Nanobody substitutions against a cupin type-2 domain-containing protein

Target sequence: METVELHPKGWGYEKWIVNTDEYCGKLLFFEEGKRCSWHYHKLKDETFYLQSGKMLLYYGDSDDLNLAKDRILEPGDKFHIYRGLRHQMVAVEPSELFEFSTQHFEDDSYRVIKGD

Starting nanobody (VHH): EVQLVESGGGLVQPGGSLRLSCAASGVTGIPYFMGWFRQAPGKGREFVATHNNIGNVHRTNYADSVKGRFTISRDNAGNSVYLQMNSLRAEDTAVYYCLFLTDNPDDPGSLNVYWGQGTQVTVSS

A model of the two together, with the target as the first chain:
Amino acid sequence: METVELHPKGWGYEKWIVNTDEYCGKLLFFEEGKRCSWHYHKLKDETFYLQSGKMLLYYGDSDDLNLAKDRILEPGDKFHIYRGLRHQMVAVEPSELFEFSTQHFEDDSYRVIKGD
Amino acid sequence: EVQLVESGGGLVQPGGSLRLSCAASGVTGIPYFMGWFRQAPGKGREFVATHNNIGNVHRTNYADSVKGRFTISRDNAGNSVYLQMNSLRAEDTAVYYCLFLTDNPDDPGSLNVYWGQGTQVTVSS
Repeated sequence: METVELHPKGWGYEKWIVNTDEYCGKLLFFEEGKRCSWHYHKLKDETFYLQSGKMLLYYGDSDDLNLAKDRILEPGDKFHIYRGLRHQMVAVEPSELFEFSTQHFEDDSYRVIKGD
Repeated sequence: EVQLVESGGGLVQPGGSLRLSCAASGVTGIPYFMGWFRQAPGKGREFVATHNNIGNVHRTNYADSVKGRFTISRDNAGNSVYLQMNSLRAEDTAVYYCLFLTDNPDDPGSLNVYWGQGTQVTVSS
């Protein structure tokens, strides 16, 4: 039986469920009012699925957060974060977000605006 | 202390209109995001309408069930948000809550989340 890695973050934590050459799965927990960075990935293709809570998603194709579109995610919603799409998640309630993606690389996060 | 006060709820017949107001007091930052959510008996709070004012671009979003019938707006000072509800239906019956997201001066890395106490909207013959 393998154990899940837990990675503390300023906004909550990540549970790294699997990361192989072929795919990656994570559970992200956000505390109320916390946000991640406004960032994008060059290698990772990912889909978010909200299991519980309520999240505000900002997204766009430019670095300028002022030009971002926004969407409320509710439990059961999913959203595709394609390569290069800038995005930031903000938790309106304590929230559990699943990430399904291609392989995760630590140096594949391009932070335009630092998060919590 | 921040307080959000909703008003404008009540009893209305199907096809009628109501205008909800939510006034914030004690806000020490500029609200970046405001919204209306609703909760029917036995259900969770669901998204109705949101207003994002990041930068010079004002964006609104609506739940599919209310598009074309409801309009969210705000005053220029940013301390009040409104929901104009037209062509009301029985399924719009719920407690309506406003939401403000503001900067947190005690924790600059996070936002304050403020929910109102709710105002009842009942659509019935």

The site spans target strand residues L56, Y58, D70 and I72, a helical stretch around N66, and loops bearing E32 to R35 and V92. Initially, binder F33, F37 and F47 gather around target I72, CDR2 meets target Y58 and D70, and CDR3 covers those loops. Numbering is sequential along each chain, with no antibody scheme. All structures and binding effects are computed rather than measured. Each round is compared with the parent sequence, the best design so far.

1. With N to M at position 52 and G to R at 55, the binder is predicted to bind far less strongly. In the parent's CDR2, N52 hydrogen-bonds to target Y58 and D70, while G55 grazes target N66. Methionine cannot replace those bonds, but the variant has no reliable modelled placement, and neither substitution can be singled out.

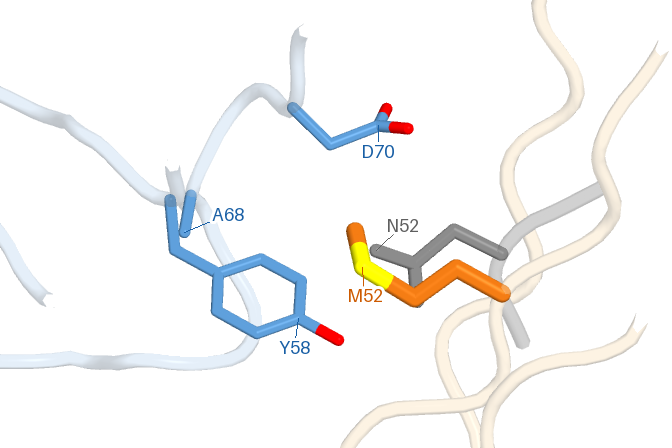
N to M at 52 beside target Y58, A68 and D70, with the old side chain gray, the new orange and the target blue. Each close-up shows one of several predicted models, with close polar atoms joined by dashes; the text follows the consensus of the predictions, so the two can differ.

2. The variant with D to W at position 107 and S to L at 110 has much lower predicted affinity. In CDR3, L110 now rests against target K34, but D107's salt bridge to that lysine disappears and tryptophan finds no lasting partner. The added packing may be poor compensation.

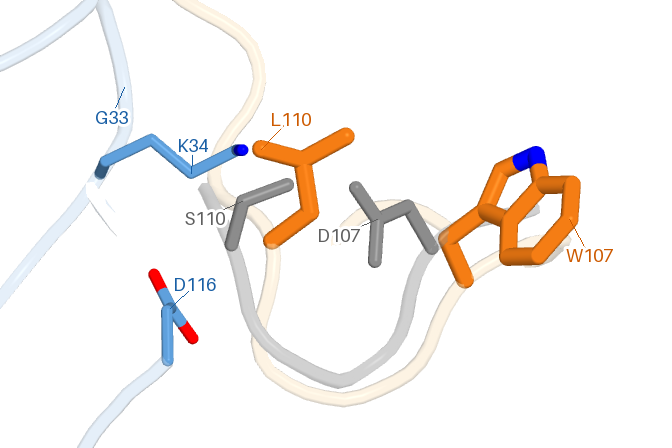
D to W at 107 and S to L at 110, with target G33, K34 and D116.

3. Given L to K at position 101, the model expects greatly diminished binding. This CDR3 leucine only brushes target L56, and the variant cannot be placed reliably, so contacts explain little. A charge may be costly beside this nonpolar patch.

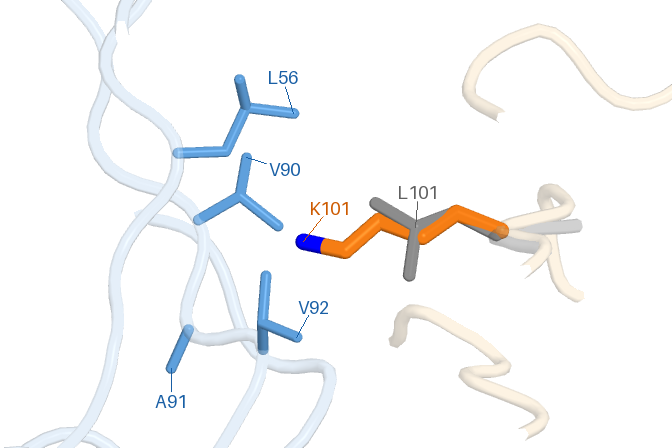
L to K at 101, overlaid on the parent's pose, with target L56, V90, A91 and V92.

4. If L becomes D at position 111, predicted binding is far weaker. This CDR3 residue keeps its backbone hydrogen bond to target G33 and trades packing against target R35 for a salt bridge. Binder R59 also pairs with target D70. Nonpolar contact at 111 appears worth more than these charge pairs, perhaps because aspartate is costly to strip of water.

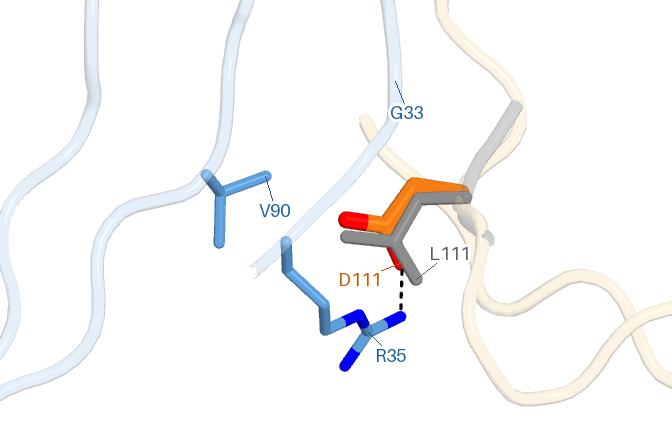
L to D at 111, with target G33, R35 and V90.

5. The variant with F to E at position 33 and L to D at 111 has much lower computed affinity. It removes the CDR1 ring lying against target L56 and I72, and no dependable complex emerges. Since D111 is damaging alone, the share due to E33 is unknown.

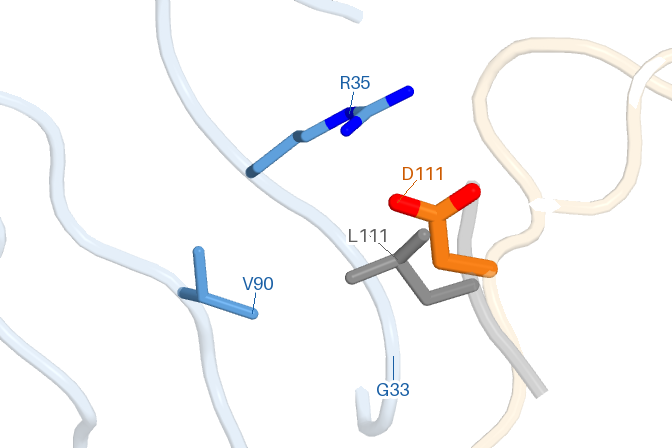
L to D at 111, overlaid on the parent's pose, with target G33, R35 and V90.

6. Given I to T at position 54, expected binding is about unaltered. In CDR2, isoleucine lies against target Y58 and N66, whereas threonine only skims the latter. New contact between binder L111 and target V90 may offset the loss. The parent sequence keeps I54.

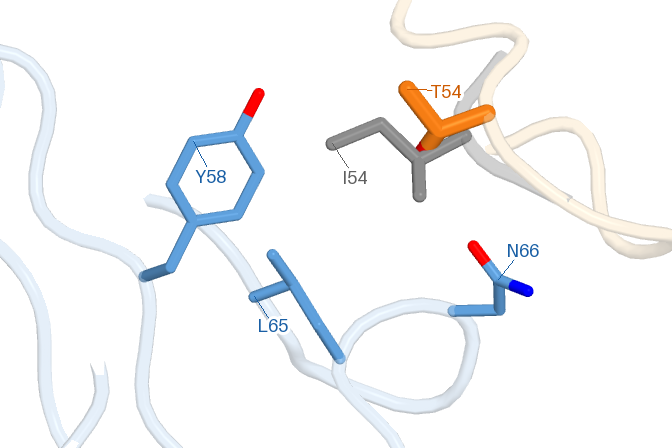
I to T at 54, with target Y58, L65 and N66.

7. With G to S at position 29, the binder is predicted to bind more strongly. Neither residue makes lasting target contact, but nearby binder Y32 gains a hydrogen bond to target R35. Serine is less flexible than glycine and may act by shaping CDR1. S29 enters the parent sequence.

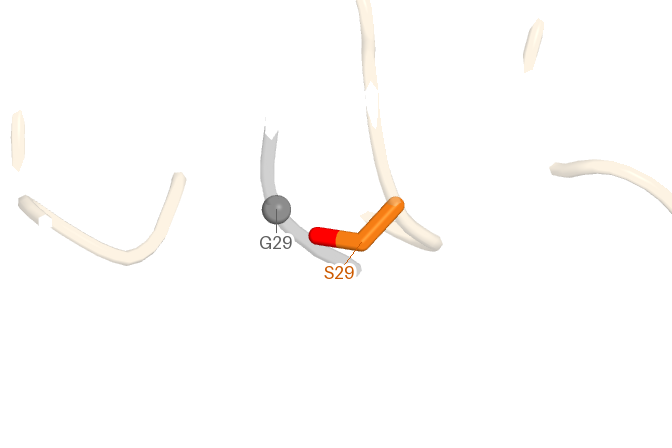
G to S at 29, with no target residue near enough to draw.

8. The variant with F to E at position 33, R to I at 59, G to R at 109 and V to R at 113 has far lower predicted affinity. In the parent, F33 and V113 supply nonpolar packing, R59 bonds to the backbone of target A68, and the G109 backbone bonds to target R35. With every CDR altered and no trustworthy pose, the cause is unresolved.

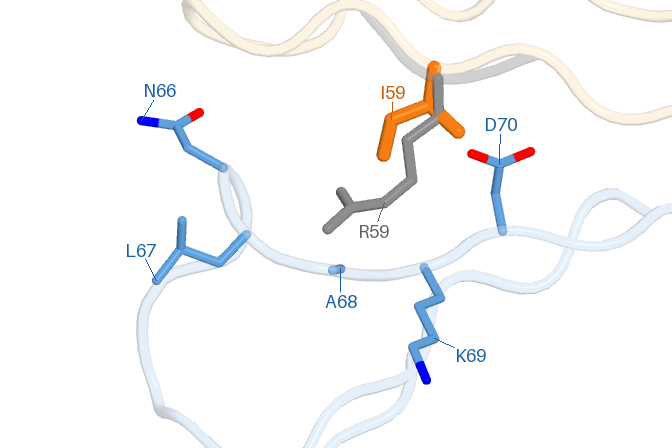
R to I at 59, overlaid on the parent's pose, with target N66 through D70.

9. Given S to R at position 110 and L to V at 111, the model expects improved binding, and both are carried forward. R110 replaces serine's hydrogen bond to target K34 with packing, despite their like charges. V111 keeps the backbone bond to target G33 and fits against target G33, R35 and V90. Binder D103 gains a salt bridge to target R35, and binder G109 pairs backbone to backbone with target R35 and G115. This apparent reseating of CDR3 seems to outweigh the lost links from binder Y32, D107 and V113 to target R35, K34 and E32, respectively.

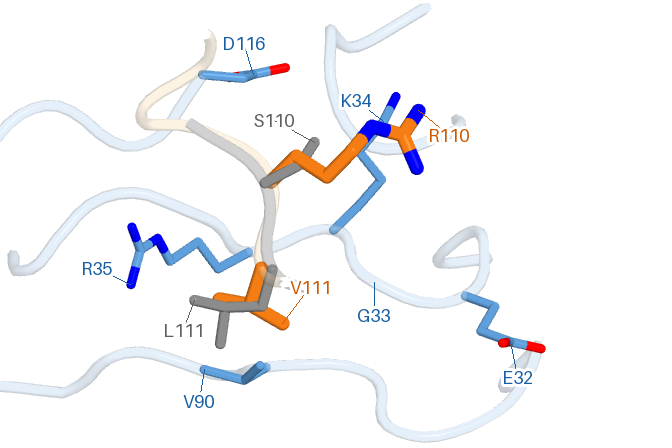
S to R at 110 and L to V at 111, with target E32 through R35, V90 and D116.

10. If R becomes E at position 110, predicted binding is weaker. Glutamate could in principle attract target K34, yet it hardly reaches it. Binder G109 also loses its bond to target G115, although binder W115 gains one to the backbone of target V92. Packing may matter more here than charge matching.

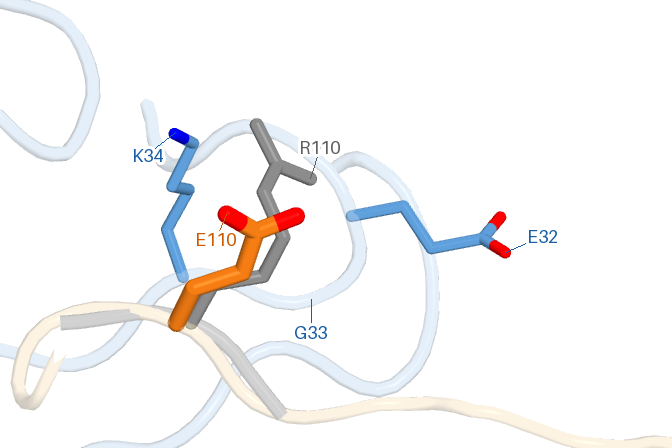
R to E at 110, with target E32, G33 and K34.

11. The variant with R to K at position 59, D to I at 103, G to P at 109 and R to M at 110 has much lower modelled affinity. Its placement is uncertain. Isoleucine cannot keep D103's salt bridge to target R35, proline may disturb the backbone pairing at 109, and lysine may not reproduce R59's bonds to target L67 and A68. Any of the substitutions could contribute.

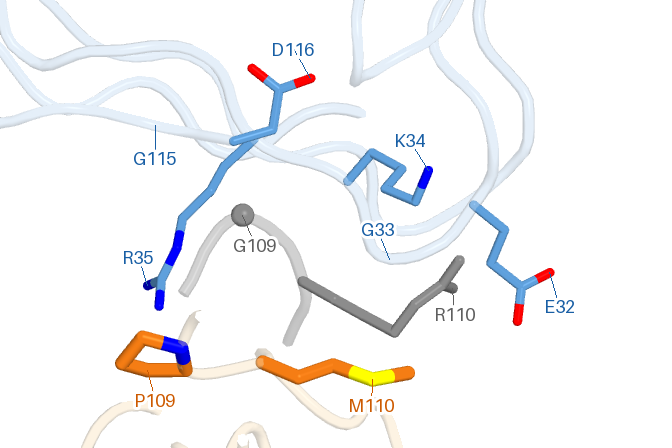
G to P at 109 and R to M at 110, overlaid on the parent's pose, with target E32 through R35, G115 and D116.

12. Given I to G at position 30, Y to F at 32, I to L at 54 and V to I at 113, expected binding is improved, making this the parent sequence. Position 30 still lacks a steady partner, F32 stays against target Y58, and L54 against target Y58 and L65. The larger I113 keeps target V92 and also reaches target E32 and G33, a plausible source of the gain that is not tested alone.

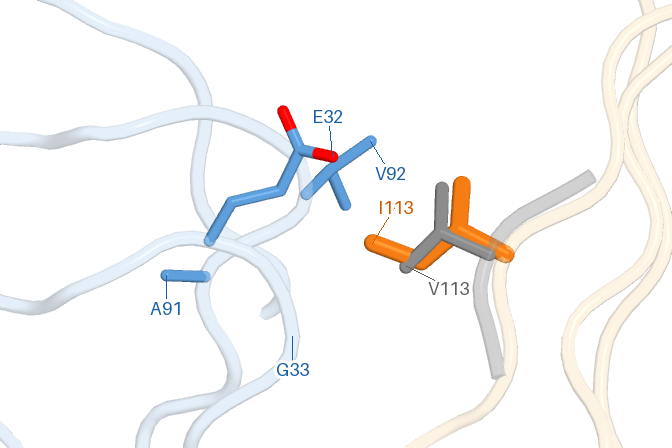
V to I at 113, with target E32, G33, A91 and V92.

13. With N to S at position 52, L to W at 54, G to R at 109 and V to F at 111, the binder is predicted to bind far less strongly. W54 and R109 find new packing, but S52 bonds to target D70 instead of Y58, and F111 loses the backbone bond to target G33. Binder L99 and W115 both leave target V92, suggesting that added bulk displaces CDR3.

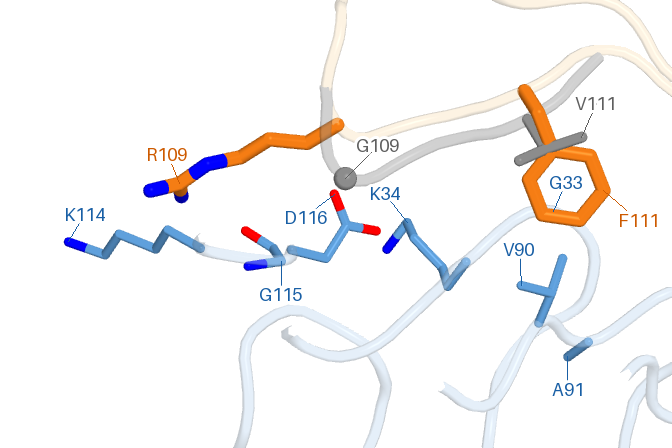
V to F at 111 and G to R at 109, with target residues including G33, K34, V90, G115 and D116.

14. The variant with G to E at position 109 has similar predicted affinity and is not kept. The bond to target R35 survives, probably because it joins backbone atoms and does not require glycine.

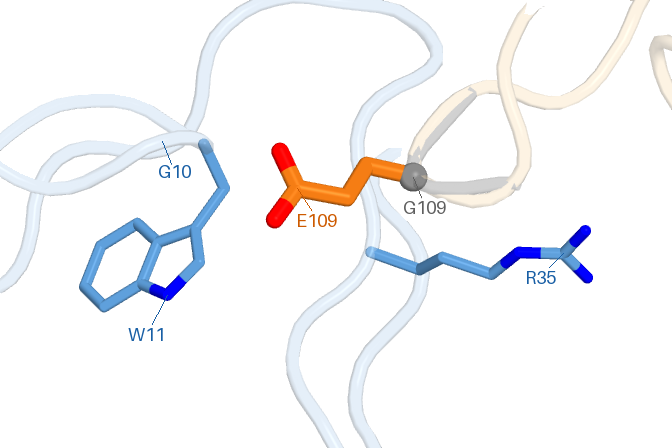
G to E at 109, with target G10, W11 and R35.

15. Given N to W at position 52 and G to D at 109, the model expects greatly diminished binding. W52 and binder T50 gain bonds to target D70, but binder N61 loses its own. Target Y58 loses both its bond to position 52 and its packing with binder L54. D109 retains the backbone pairing, as the tolerated glutamate does, so crowding by tryptophan is the likelier cause.

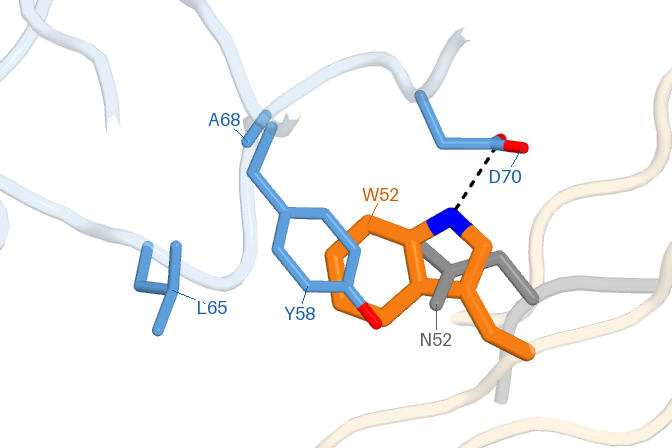
N to W at 52, with target Y58, L65, A68 and D70.

16. With F to W at position 32, F to P at 33, G to Q at 55 and R to A at 59, predicted binding is far weaker. CDR1 gives up its aromatic packing against target L56, Y58 and I72, and A59 lacks arginine's bonds to the target backbone. A restored salt bridge from binder D107 to target K34 apparently cannot cover the combined losses.

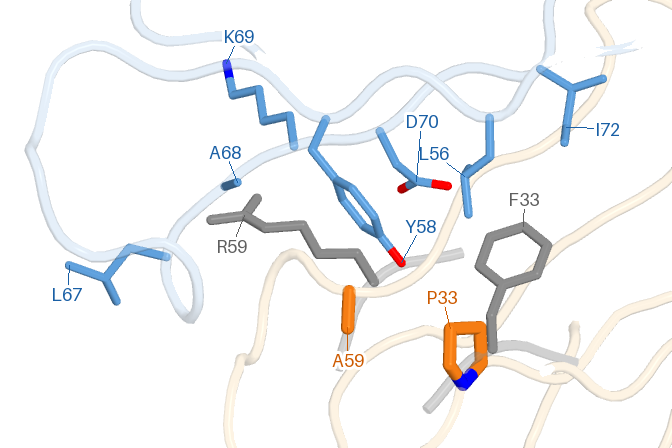
F to P at 33 and R to A at 59, with target L56, Y58, L67 through D70 and I72.

17. The variant with F to I at position 33, T to D at 50, L to F at 54 and G to S at 109 has much lower computed affinity. No convincing complex is obtained. Possible causes include losing the ring against target L56 and I72, and putting a negative charge at 50, close to target D70.

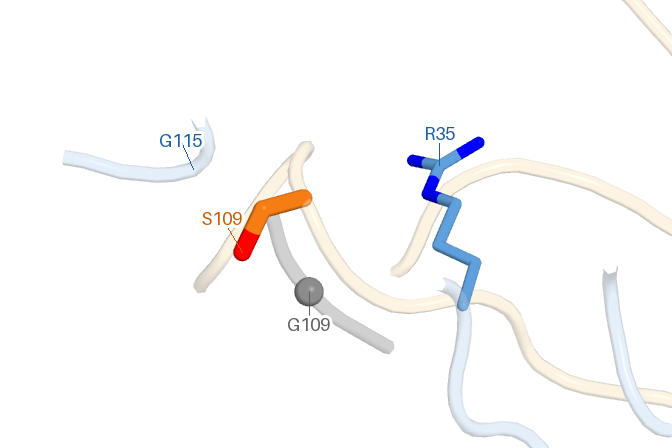
G to S at 109, overlaid on the parent's pose, with target R35 and G115.

The best design is that of round 12, carrying S29, G30, F32, L54, R110, V111 and I113. Its interface is modelled with confidence, and its predicted binding is far stronger than the starting nanobody's.

Final sequence: EVQLVESGGGLVQPGGSLRLSCAASGVTSGPFFMGWFRQAPGKGREFVATHNNLGNVHRTNYADSVKGRFTISRDNAGNSVYLQMNSLRAEDTAVYYCLFLTDNPDDPGRVNIYWGQGTQVTVSS

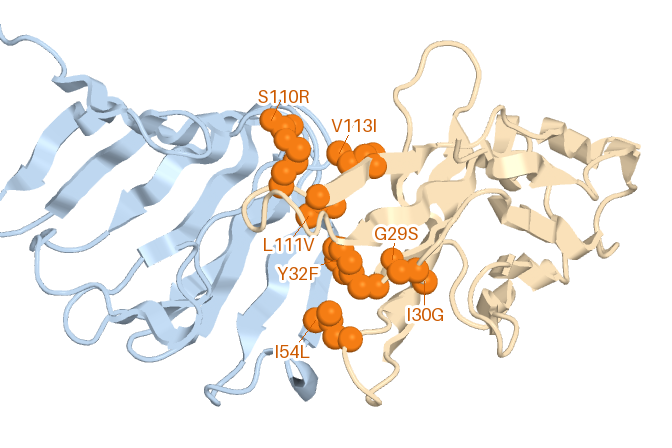
The final complex, with the target pale blue, the binder pale orange and side chains that differ from the start as orange spheres.

The predictions favor a binder with an aromatic face over the target's strands: F33 on target L56 and I72, F32 on target Y58, and the unvaried framework residues F37 and F47 around target I72. Beside it, binder N52, R59 and N61 supply hydrogen bonds to target Y58, the L67 and A68 backbone, and D70. In CDR3, they favor aliphatic side chains at 99, 111 and 113 against target V90 and V92, backbone pairing with target G33 and R35, aspartate at 103 facing target R35, and arginine over glutamate at 110. Threonine at 54 and glutamate at 109 are tolerated without benefit.

The clearest things to avoid are lysine at binder position 101 and aspartate at 111. Replacing binder F33, N52 or R59, or putting a ring at 111, also looks unfavorable, though only on evidence from combined substitutions. A new salt bridge does not by itself ensure better predicted binding here, especially when it costs nonpolar packing.